User: The target is a TrkA C-terminal domain-containing protein from Duncaniella, possibly just one domain of it. Where does the starting nanobody sit on it?

Target sequence: LNKNLLASSRIFQMLLDSDTSTSKCLALADAEVAEIVAREGSKITRGPVKDLKLSRDMTIAGLIRDGKGYLVSGNTVIEPGDSVVVFTLNGVIHKVEKLFK

Starting nanobody: QVQLQESGGGLVQPGGSLRLSCAASGFPILLARMGWFRQAPGKEREFVAASNSLEGSTNYADSVKGRFTISTDNAKNTVYLQMNSLNSGDTAVYYCAATMDLYGTDYSDEEFKYWGQGTQVTVSS

Structure prediction before any mutation:
């Protein structure tokens, strides 16, 4: 299923209307999907995604930059201000959020 | 709950072909790096093949290049290993494996978190 999930994510818009604005999260049965804003100096911005040695329970699925959505590759560098769509397993979302601060 | 279930193993003659399947549940394989490993009696588990469906990339052990093909069916959440030109050196238990670290480039078994129970492939005359 490759709908243009970055440009038209209605789940993402529903999260924007929530009072839980510091971390936006949609809980699924065995997984969580969230949009997290990358902060200046955060670990997530330090280099290409392939080099960050990310958790085996998380994937960066896409990002929104300047209002436009992008798919992510191993060579992508997350920039401060990017809104990053993250998929996680096993409740690691709280640990994952720390990478963005 | 993440589960990986292999199927399709069996007895096959040298030169023959076999297709293994791995049905995944608990995560979409599109967002995971999927792999196949094998372990022959008395040997360490070794890497066979891996795929990253989102980037469209694959990787193979030298011993299987040109003979084995990894592929995916994202709608069925299933990964396959097509094995052609089989020989006795391919006899092993084959394991499906997964990691959510989709963009990692290390193919050691330590990088894969989730594992199936394995399916036996036996090549004998």
């Amino acid at each position: 299923l490759n709908k243009n999930l970055l440009a038209s994510s209605r789940i993402f818009q529903m999260l924007l209307d929530s009072d839980t604005s510091t971390s936006k999260c949609l809980a699924l049965a065995d997984a969580e999907v969230a949009e997290i804003v990358a902060r200046e100096g955060s670990k997530i911005t330090r280099g290409p995604v392939k080099d960050l040695k990310l958790s085996r329970d998380m994937t960066i699925a896409g990002l929104i930059r300047d209002g436009k959505g992008y798919l992510v590759s191993g060579n992508t560098v997350i920039e401060p201000g990017d809104s990053v769509v993250v998929f996680t397993l096993n409740g690691v979302i709280h640990k994952v959020e720390k990478l963005f601060k | 709950q993440v589960q990986l279930q292999e199927s399709g193993g069996g007895l096959v003659q040298p030169g023959g072909s076999l297709r293994l399947s791995c049905a995944a549940s608990g995560f979409p394989i599109l967002l995971a790096r999927m792999g196949w490993f094998r372990q022959a009696p008395g040997k360490e588990r070794e890497f066979v093949a891996a795929s990253n469906s989102l980037e469209g990339s694959t990787n193979y052990a030298d011993s299987v290049k040109g003979r084995f093909t990894i592929s995916t069916d994202n709608a069925k959440n299933t990964v396959y290993l097509q094995m052609n030109s089989l020989n006795s050196g391919d006899t092993a238990v084959y394991y499906c494996a997964a990691t959510m670290d989709l963009y990692g480039t290390d193919y050691s078994d330590e990088e894969f978190k989730y594992w199936g129970q394995g399916t036996q492939v036996t090549v004998s005359s």

Reply: The site centers on the target's Arg56 to Ile60 stretch, with Phe87 and Leu89 forming one neighboring patch, and Val49 and Val72 to Gly74 another. The nanobody's CDR3 loop reaches all three, joined by CDR1 and CDR2. Numbering is sequential along each chain, not an antibody scheme. All structures and effects on binding here are computed, not measured.

User: What happens in the first round, changing binder proline 28 to asparagine and glutamate 55 to valine?

Reply: The pair underperforms badly in silico. Pro28 in CDR1 originally rests on target Phe87, while Glu55 in CDR2 meets target Ser73 and hydrogen-bonds to the Gly74 backbone. Valine's side chain cannot form that bond, but the variant has no reliable placement, leaving the cause open.

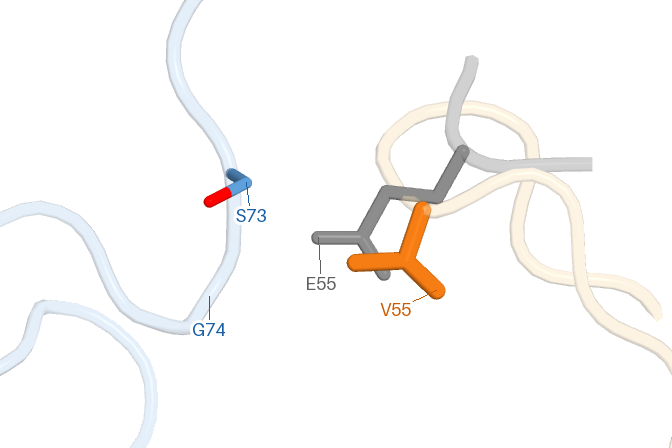
Glutamate 55 to valine near target Ser73 and Gly74, overlaid on the earlier pose, with the old side chain gray, the new orange and target residues blue. Throughout, dashed lines are the polar contacts of just the one model drawn; a bond that most other predictions lack is treated as absent in the text.

User: How about binder leucine 54 to asparagine and phenylalanine 112 to tryptophan?

Reply: This is disfavored by the calculation, so the starting nanobody remains the working design. In CDR2, Leu54 grazes target Val72, and asparagine grazes Ile11 as well. Either ring at CDR3 position 112 only brushes target Arg56. Such faint contacts don't explain the decline.

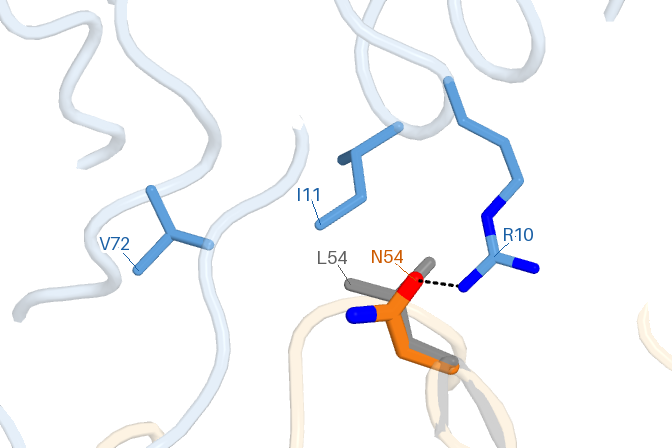
Leucine 54 to asparagine near target Ile11 and Val72, with the old binder overlaid on the new pose.

User: And phenylalanine 27 to glycine, tyrosine 103 to glycine and lysine 113 to asparagine?

Reply: Together they are expected to hurt greatly, and no dependable complex emerges. They remove the Phe27 ring from target Phe87 and Leu89, the Tyr103 ring from the target's Val49 patch, and the charge that pairs Lys113 with target Asp57. Any of these losses could matter.

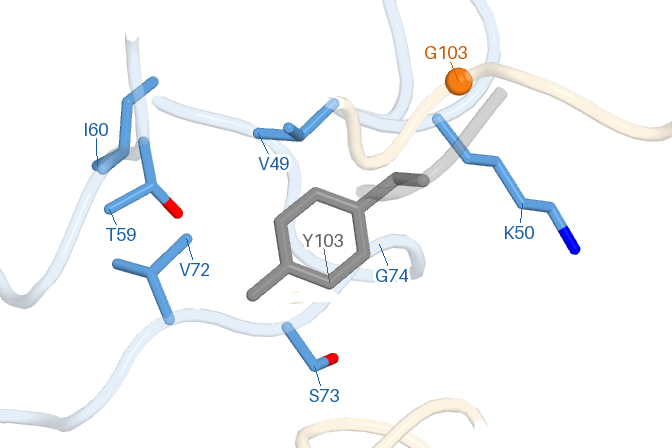
Tyrosine 103 to glycine beside target Val49, Ile60 and Val72.

User: What about leucine 30 to isoleucine with tyrosine 103 to tryptophan?

Reply: This variant outperforms the working design in silico and replaces it. Neither residue at CDR1 position 30 keeps steady contact with the target. Trp103 retains tyrosine's packing against target Val49, Val72, Ser73 and Gly74 and its hydrogen bond to the Ile60 backbone. It gives up target Lys50 and the Val72 hydrogen bond, and binder Glu55 loses its contacts. The broader ring may cover this patch better, though neither substitution is tested alone.

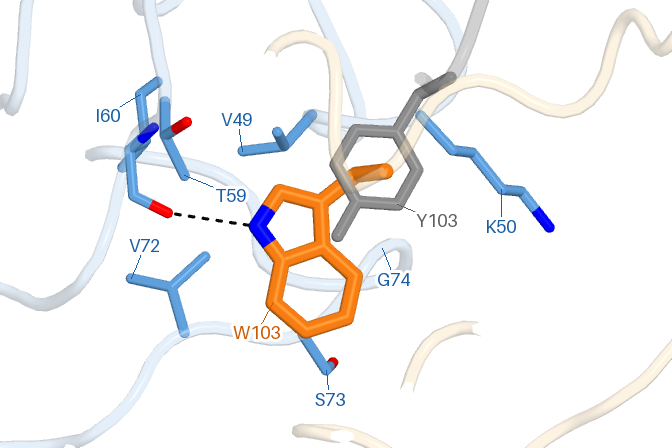
Tyrosine 103 to tryptophan among target Val49, Ile60 and Val72 to Gly74.

User: Suppose the round changes proline 28 to arginine and phenylalanine 112 to valine?

Reply: The calculation strongly disfavors that. Pro28 now lies against target Leu28, and Phe112 skims target Arg56. A flexible, charged arginine may suit that nonpolar contact poorly, but there is no trustworthy pose to check.

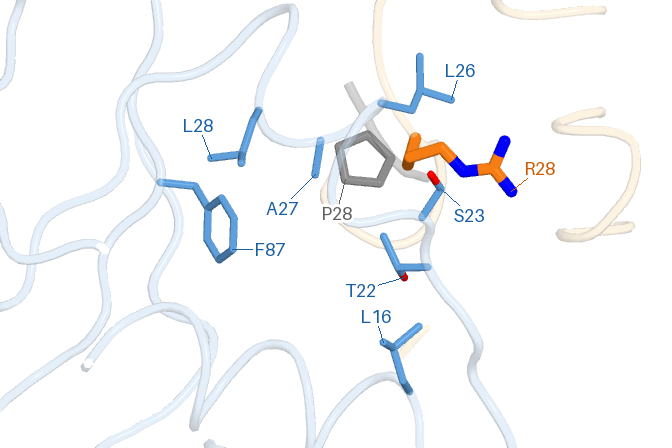
Proline 28 to arginine near target Ala27, Leu28 and Phe87.

User: What do threonine 99 to serine and glutamate 111 to proline do?

Reply: They underperform severely in silico, leaving the binder's placement uncertain. Both original CDR3 residues hardly reach target Arg56, so contacts explain little. Proline restricts the backbone and might distort the loop.

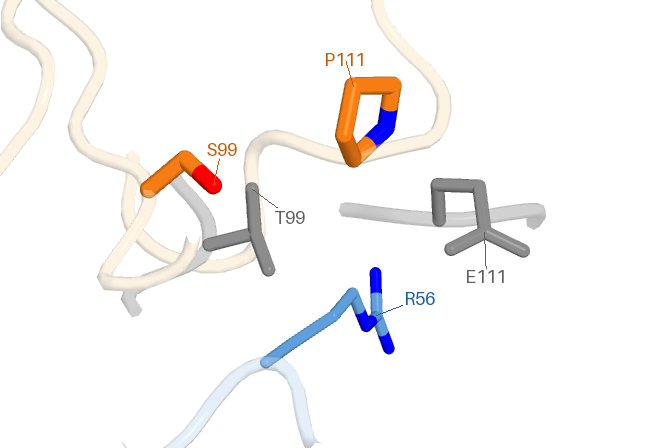
Glutamate 111 to proline and threonine 99 to serine beside target Arg56.

User: How do binder leucine 54 to phenylalanine, leucine 102 to methionine and phenylalanine 112 to tyrosine fare?

Reply: The trio is expected to help, and all three carry forward. Binder Leu54 leans on target Leu15 at this stage, and phenylalanine extends that nonpolar contact to Ala61. Met102 still meets target Thr59, and Tyr112 still only brushes Arg56. Elsewhere, binder Asp101 gains hydrogen bonds to the backbones of target Leu54 and Met58, and binder Asp106 forms a salt bridge with target Lys53. The benefit could come from added packing, a better-seated CDR3, or both.

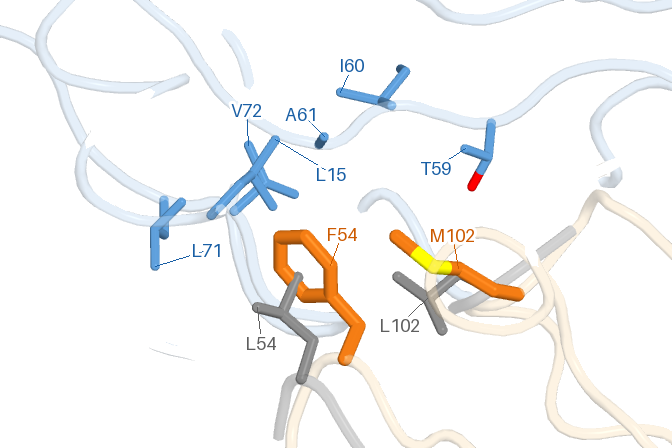
Leucine 54 to phenylalanine and leucine 102 to methionine near target Leu15, Thr59 and Ala61.

User: And methionine 100 to leucine with tyrosine 114 to leucine?

Reply: These are heavily disfavored by the calculation, which settles on no convincing pose. Met100 normally lies across target Asp57, Met58, Phe87 and Leu89, while Tyr114, also in CDR3, hydrogen-bonds to target Asp57 and Asn90. Leucine lacks tyrosine's hydroxyl, and its branched shape may fit methionine's place poorly.

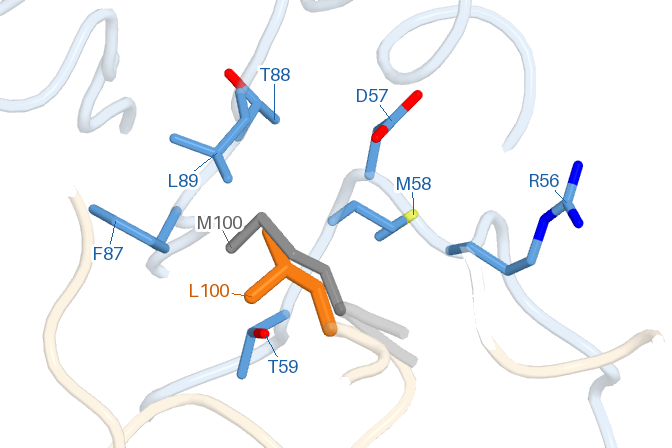
Methionine 100 to leucine among target Asp57, Met58, Phe87 and Leu89.

User: What comes of phenylalanine 27 to isoleucine and aspartate 101 to asparagine?

Reply: The calculation favors them, and both join the working design. Ile27 keeps the contact with target Leu89, and Asn101 keeps the bonds to target Leu54 and Met58. Nearby, binder Gly26 replaces Gln1 in bonding to target Asp30, Pro28 gains target Ala31, and Leu31 gains target Leu28, although the salt bridge to target Lys53 disappears. Closer seating of CDR1 is a plausible reason.

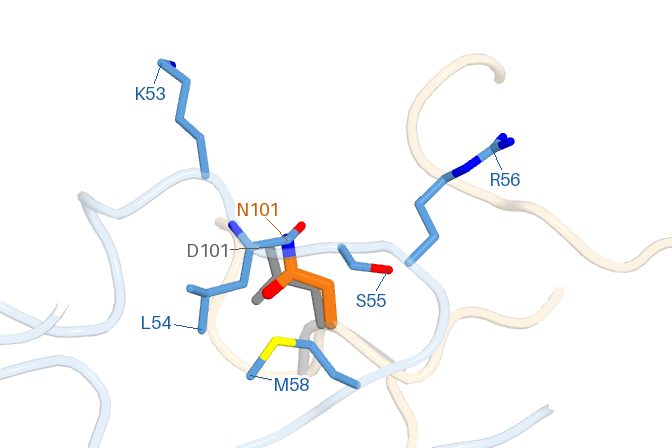
Aspartate 101 to asparagine beside target Lys53, Leu54 and Met58.

User: How about isoleucine 27 to phenylalanine, asparagine 101 to tyrosine and tyrosine 114 to aspartate?

Reply: This round underperforms by a wide margin in silico, with no credible pose. Phe27 sits against target Leu89 in earlier designs, so suspicion falls on the others. Tyr101 may be too bulky for asparagine's bond to target Leu54, and Asp114 would bring a like charge toward target Asp57.

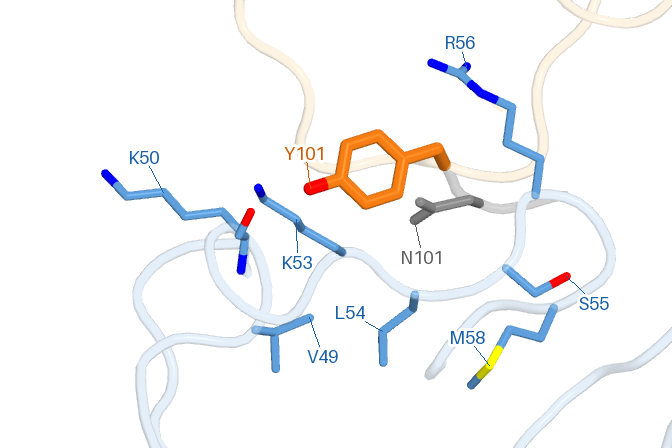
Asparagine 101 to tyrosine near target Leu54, Ser55 and Met58.

User: What of methionine 100 to leucine with tryptophan 103 to tyrosine?

Reply: That is expected to hurt considerably. Leu100 keeps methionine's packing partners and adds target Thr88, but loses the backbone hydrogen bond to Thr59. Tyr103 recovers its earlier contacts, while CDR1 loses contacts with target Ala27, Leu28 and Asp30. The local gains apparently cannot offset the poorer fit elsewhere.

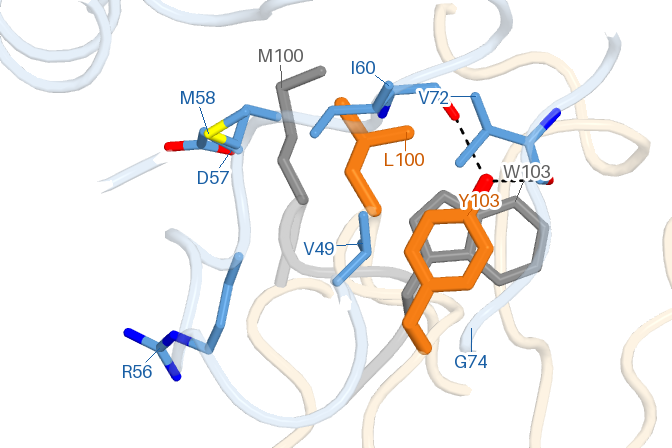
Methionine 100 to leucine and tryptophan 103 to tyrosine with target Val49, Met58 and Val72.

User: And leucine 31 to arginine, phenylalanine 54 to methionine and tyrosine 112 to phenylalanine?

Reply: The set is sharply disfavored by the calculation. Leu31 nestles against target Leu28, Thr59 and Phe87, whereas arginine turns to target Leu15 and forms a salt bridge with Asp19. Of Phe54's target partners, now Leu15, Ala61 and Leu71, methionine keeps only Ala61. Position 112 loses a backbone hydrogen bond it has acquired with target Arg56. The new charge pair seems a poor trade for nonpolar packing.

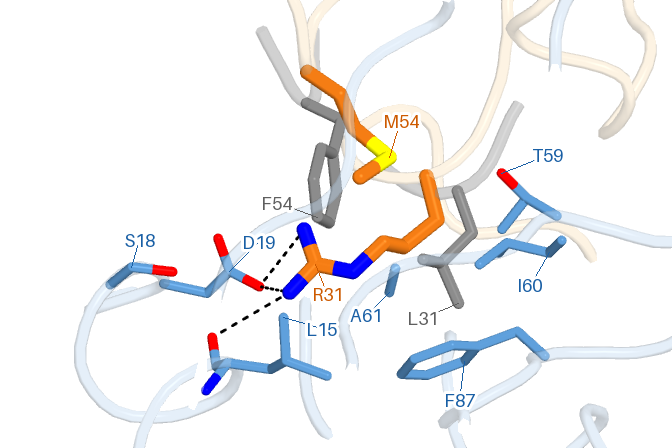
Leucine 31 to arginine and phenylalanine 54 to methionine near target Leu15, Asp19, Ala61 and Phe87.

User: What follows from proline 28 to valine and methionine 102 to histidine?

Reply: In silico they underperform greatly, and the binder shifts. Val28 merely grazes target Ala29, where proline meets Ala27, Leu28 and Ala31. His102 trades packing against target Thr59 for hydrogen bonds to the Ile60 and Val72 backbones. Binder Gly26 and Leu31 also lose contacts, suggesting that CDR1 is unseated.

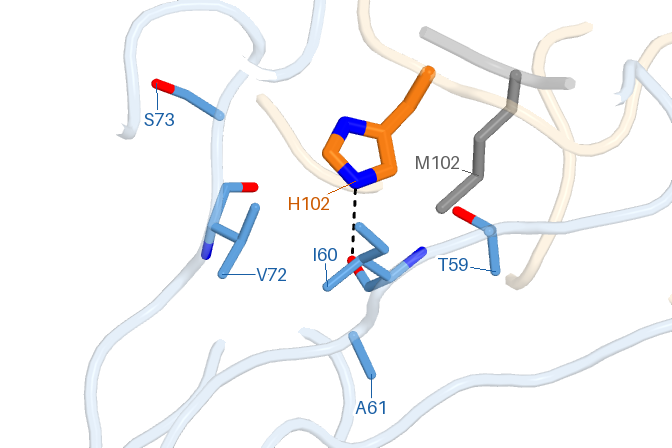
Methionine 102 to histidine beside target Thr59, Ile60 and Val72.

User: How does phenylalanine 54 to arginine do with threonine 99 to isoleucine?

Reply: The combination is expected to hurt substantially. Arg54 touches target Leu15 and bonds to the Ala61 backbone, but loses the ring's packing against Ala61 and Leu71. Thr99 by now hydrogen-bonds to the target's Arg56 backbone, which isoleucine's side chain cannot do. CDR1 again sheds contacts, so the cause may be spread out.

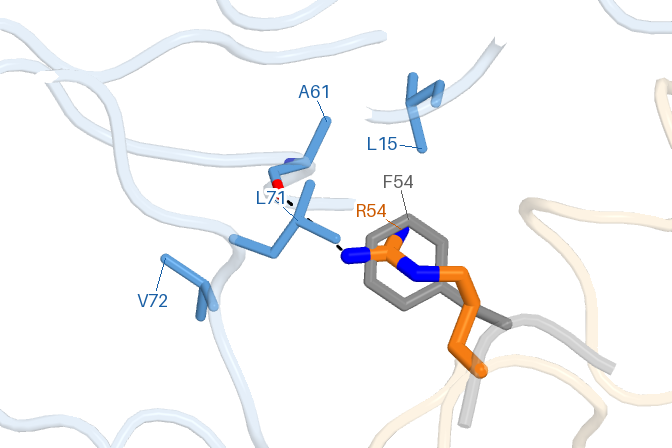
Phenylalanine 54 to arginine near target Leu15, Ala61 and Leu71.

User: What about glycine 26 to tyrosine, isoleucine 27 to asparagine and tyrosine 112 to isoleucine?

Reply: The calculation disfavors them strongly and cannot place the binder reliably. Gly26 and Tyr112 bond through their backbones to target Asp30 and Arg56 respectively, and new side chains might disturb that geometry. Asn27 would also offer a polar group to the target's nonpolar Leu89.

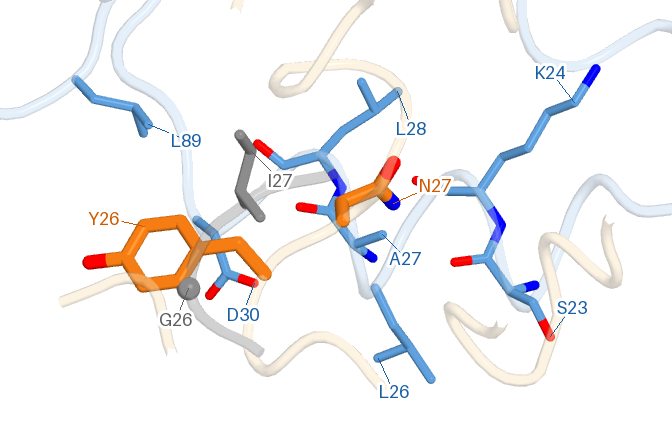
Glycine 26 to tyrosine and isoleucine 27 to asparagine, overlaid on the earlier pose near target Asp30 and Leu89.

User: And asparagine 101 to leucine with tyrosine 114 to serine?

Reply: This pair underperforms drastically in silico, without a dependable pose. Leucine cannot reproduce asparagine's side-chain bond to target Leu54, and serine is probably too short to reach target Asp57, Leu89 and Asn90 as tyrosine does.

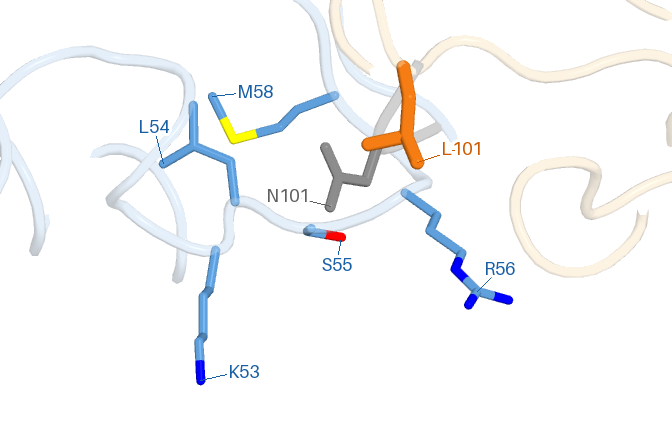
Asparagine 101 to leucine beside target Leu54 and Met58.

User: What happens with phenylalanine 54 to leucine, tyrosine 112 to tryptophan and lysine 113 to leucine?

Reply: They are expected to hurt a great deal. Binder Leu54 scarcely reaches target Leu15 and Ala61, and Trp112 loses the backbone bond to target Arg56. Leu113 stays against target Arg56 and Asp57 but cannot form the salt bridge. Asn101 also loses its bond to target Met58, so both CDR2 and CDR3 may suffer.

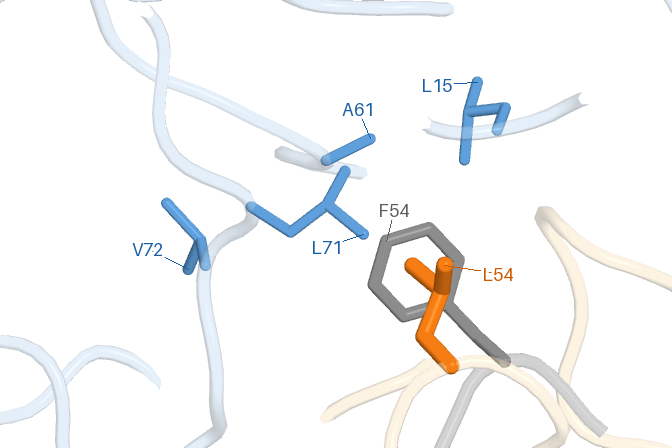
Phenylalanine 54 to leucine near target Leu15, Ala61 and Leu71.

User: Which design comes out best overall?

Reply: The working design from round nine, which far outperforms the start in silico. It carries Ile27, Ile30, Phe54, Asn101, Met102, Trp103 and Tyr112.

Its sequence: QVQLQESGGGLVQPGGSLRLSCAASGIPIILARMGWFRQAPGKEREFVAASNSFEGSTNYADSVKGRFTISTDNAKNTVYLQMNSLNSGDTAVYYCAATMNMWGTDYSDEEYKYWGQGTQVTVSS

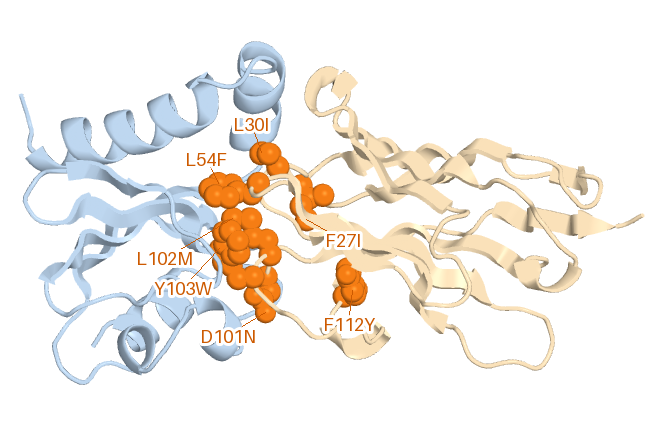
The whole final complex, with the target pale blue, the binder pale orange and side chains that differ from the start as orange spheres.

User: So what does this target want from a binder?

Reply: The predictions favor a CDR3 that hydrogen-bonds along the target's Leu54 to Ile60 stretch, with nonpolar packing around it. In the binder, that means small polar side chains at 99 and 101, flexible methionine at 100 and 102, and a broad aromatic ring at 103. A positive Lys113 and the hydroxyl-bearing ring of Tyr114 complement target Asp57.

They also favor Phe54 against target Leu15, Ala61 and Leu71, and a close-fitting CDR1, with glycine at 26, proline at 28 and nonpolar side chains at 27 and 31.

They disfavor variants that put arginine at 28, 31 or 54, put leucine at 100, or strip the rings from 103 or 114. New hydrogen bonds or salt bridges do not rescue designs that lose established packing. Because every round combines substitutions, each preference at a single position remains an inference.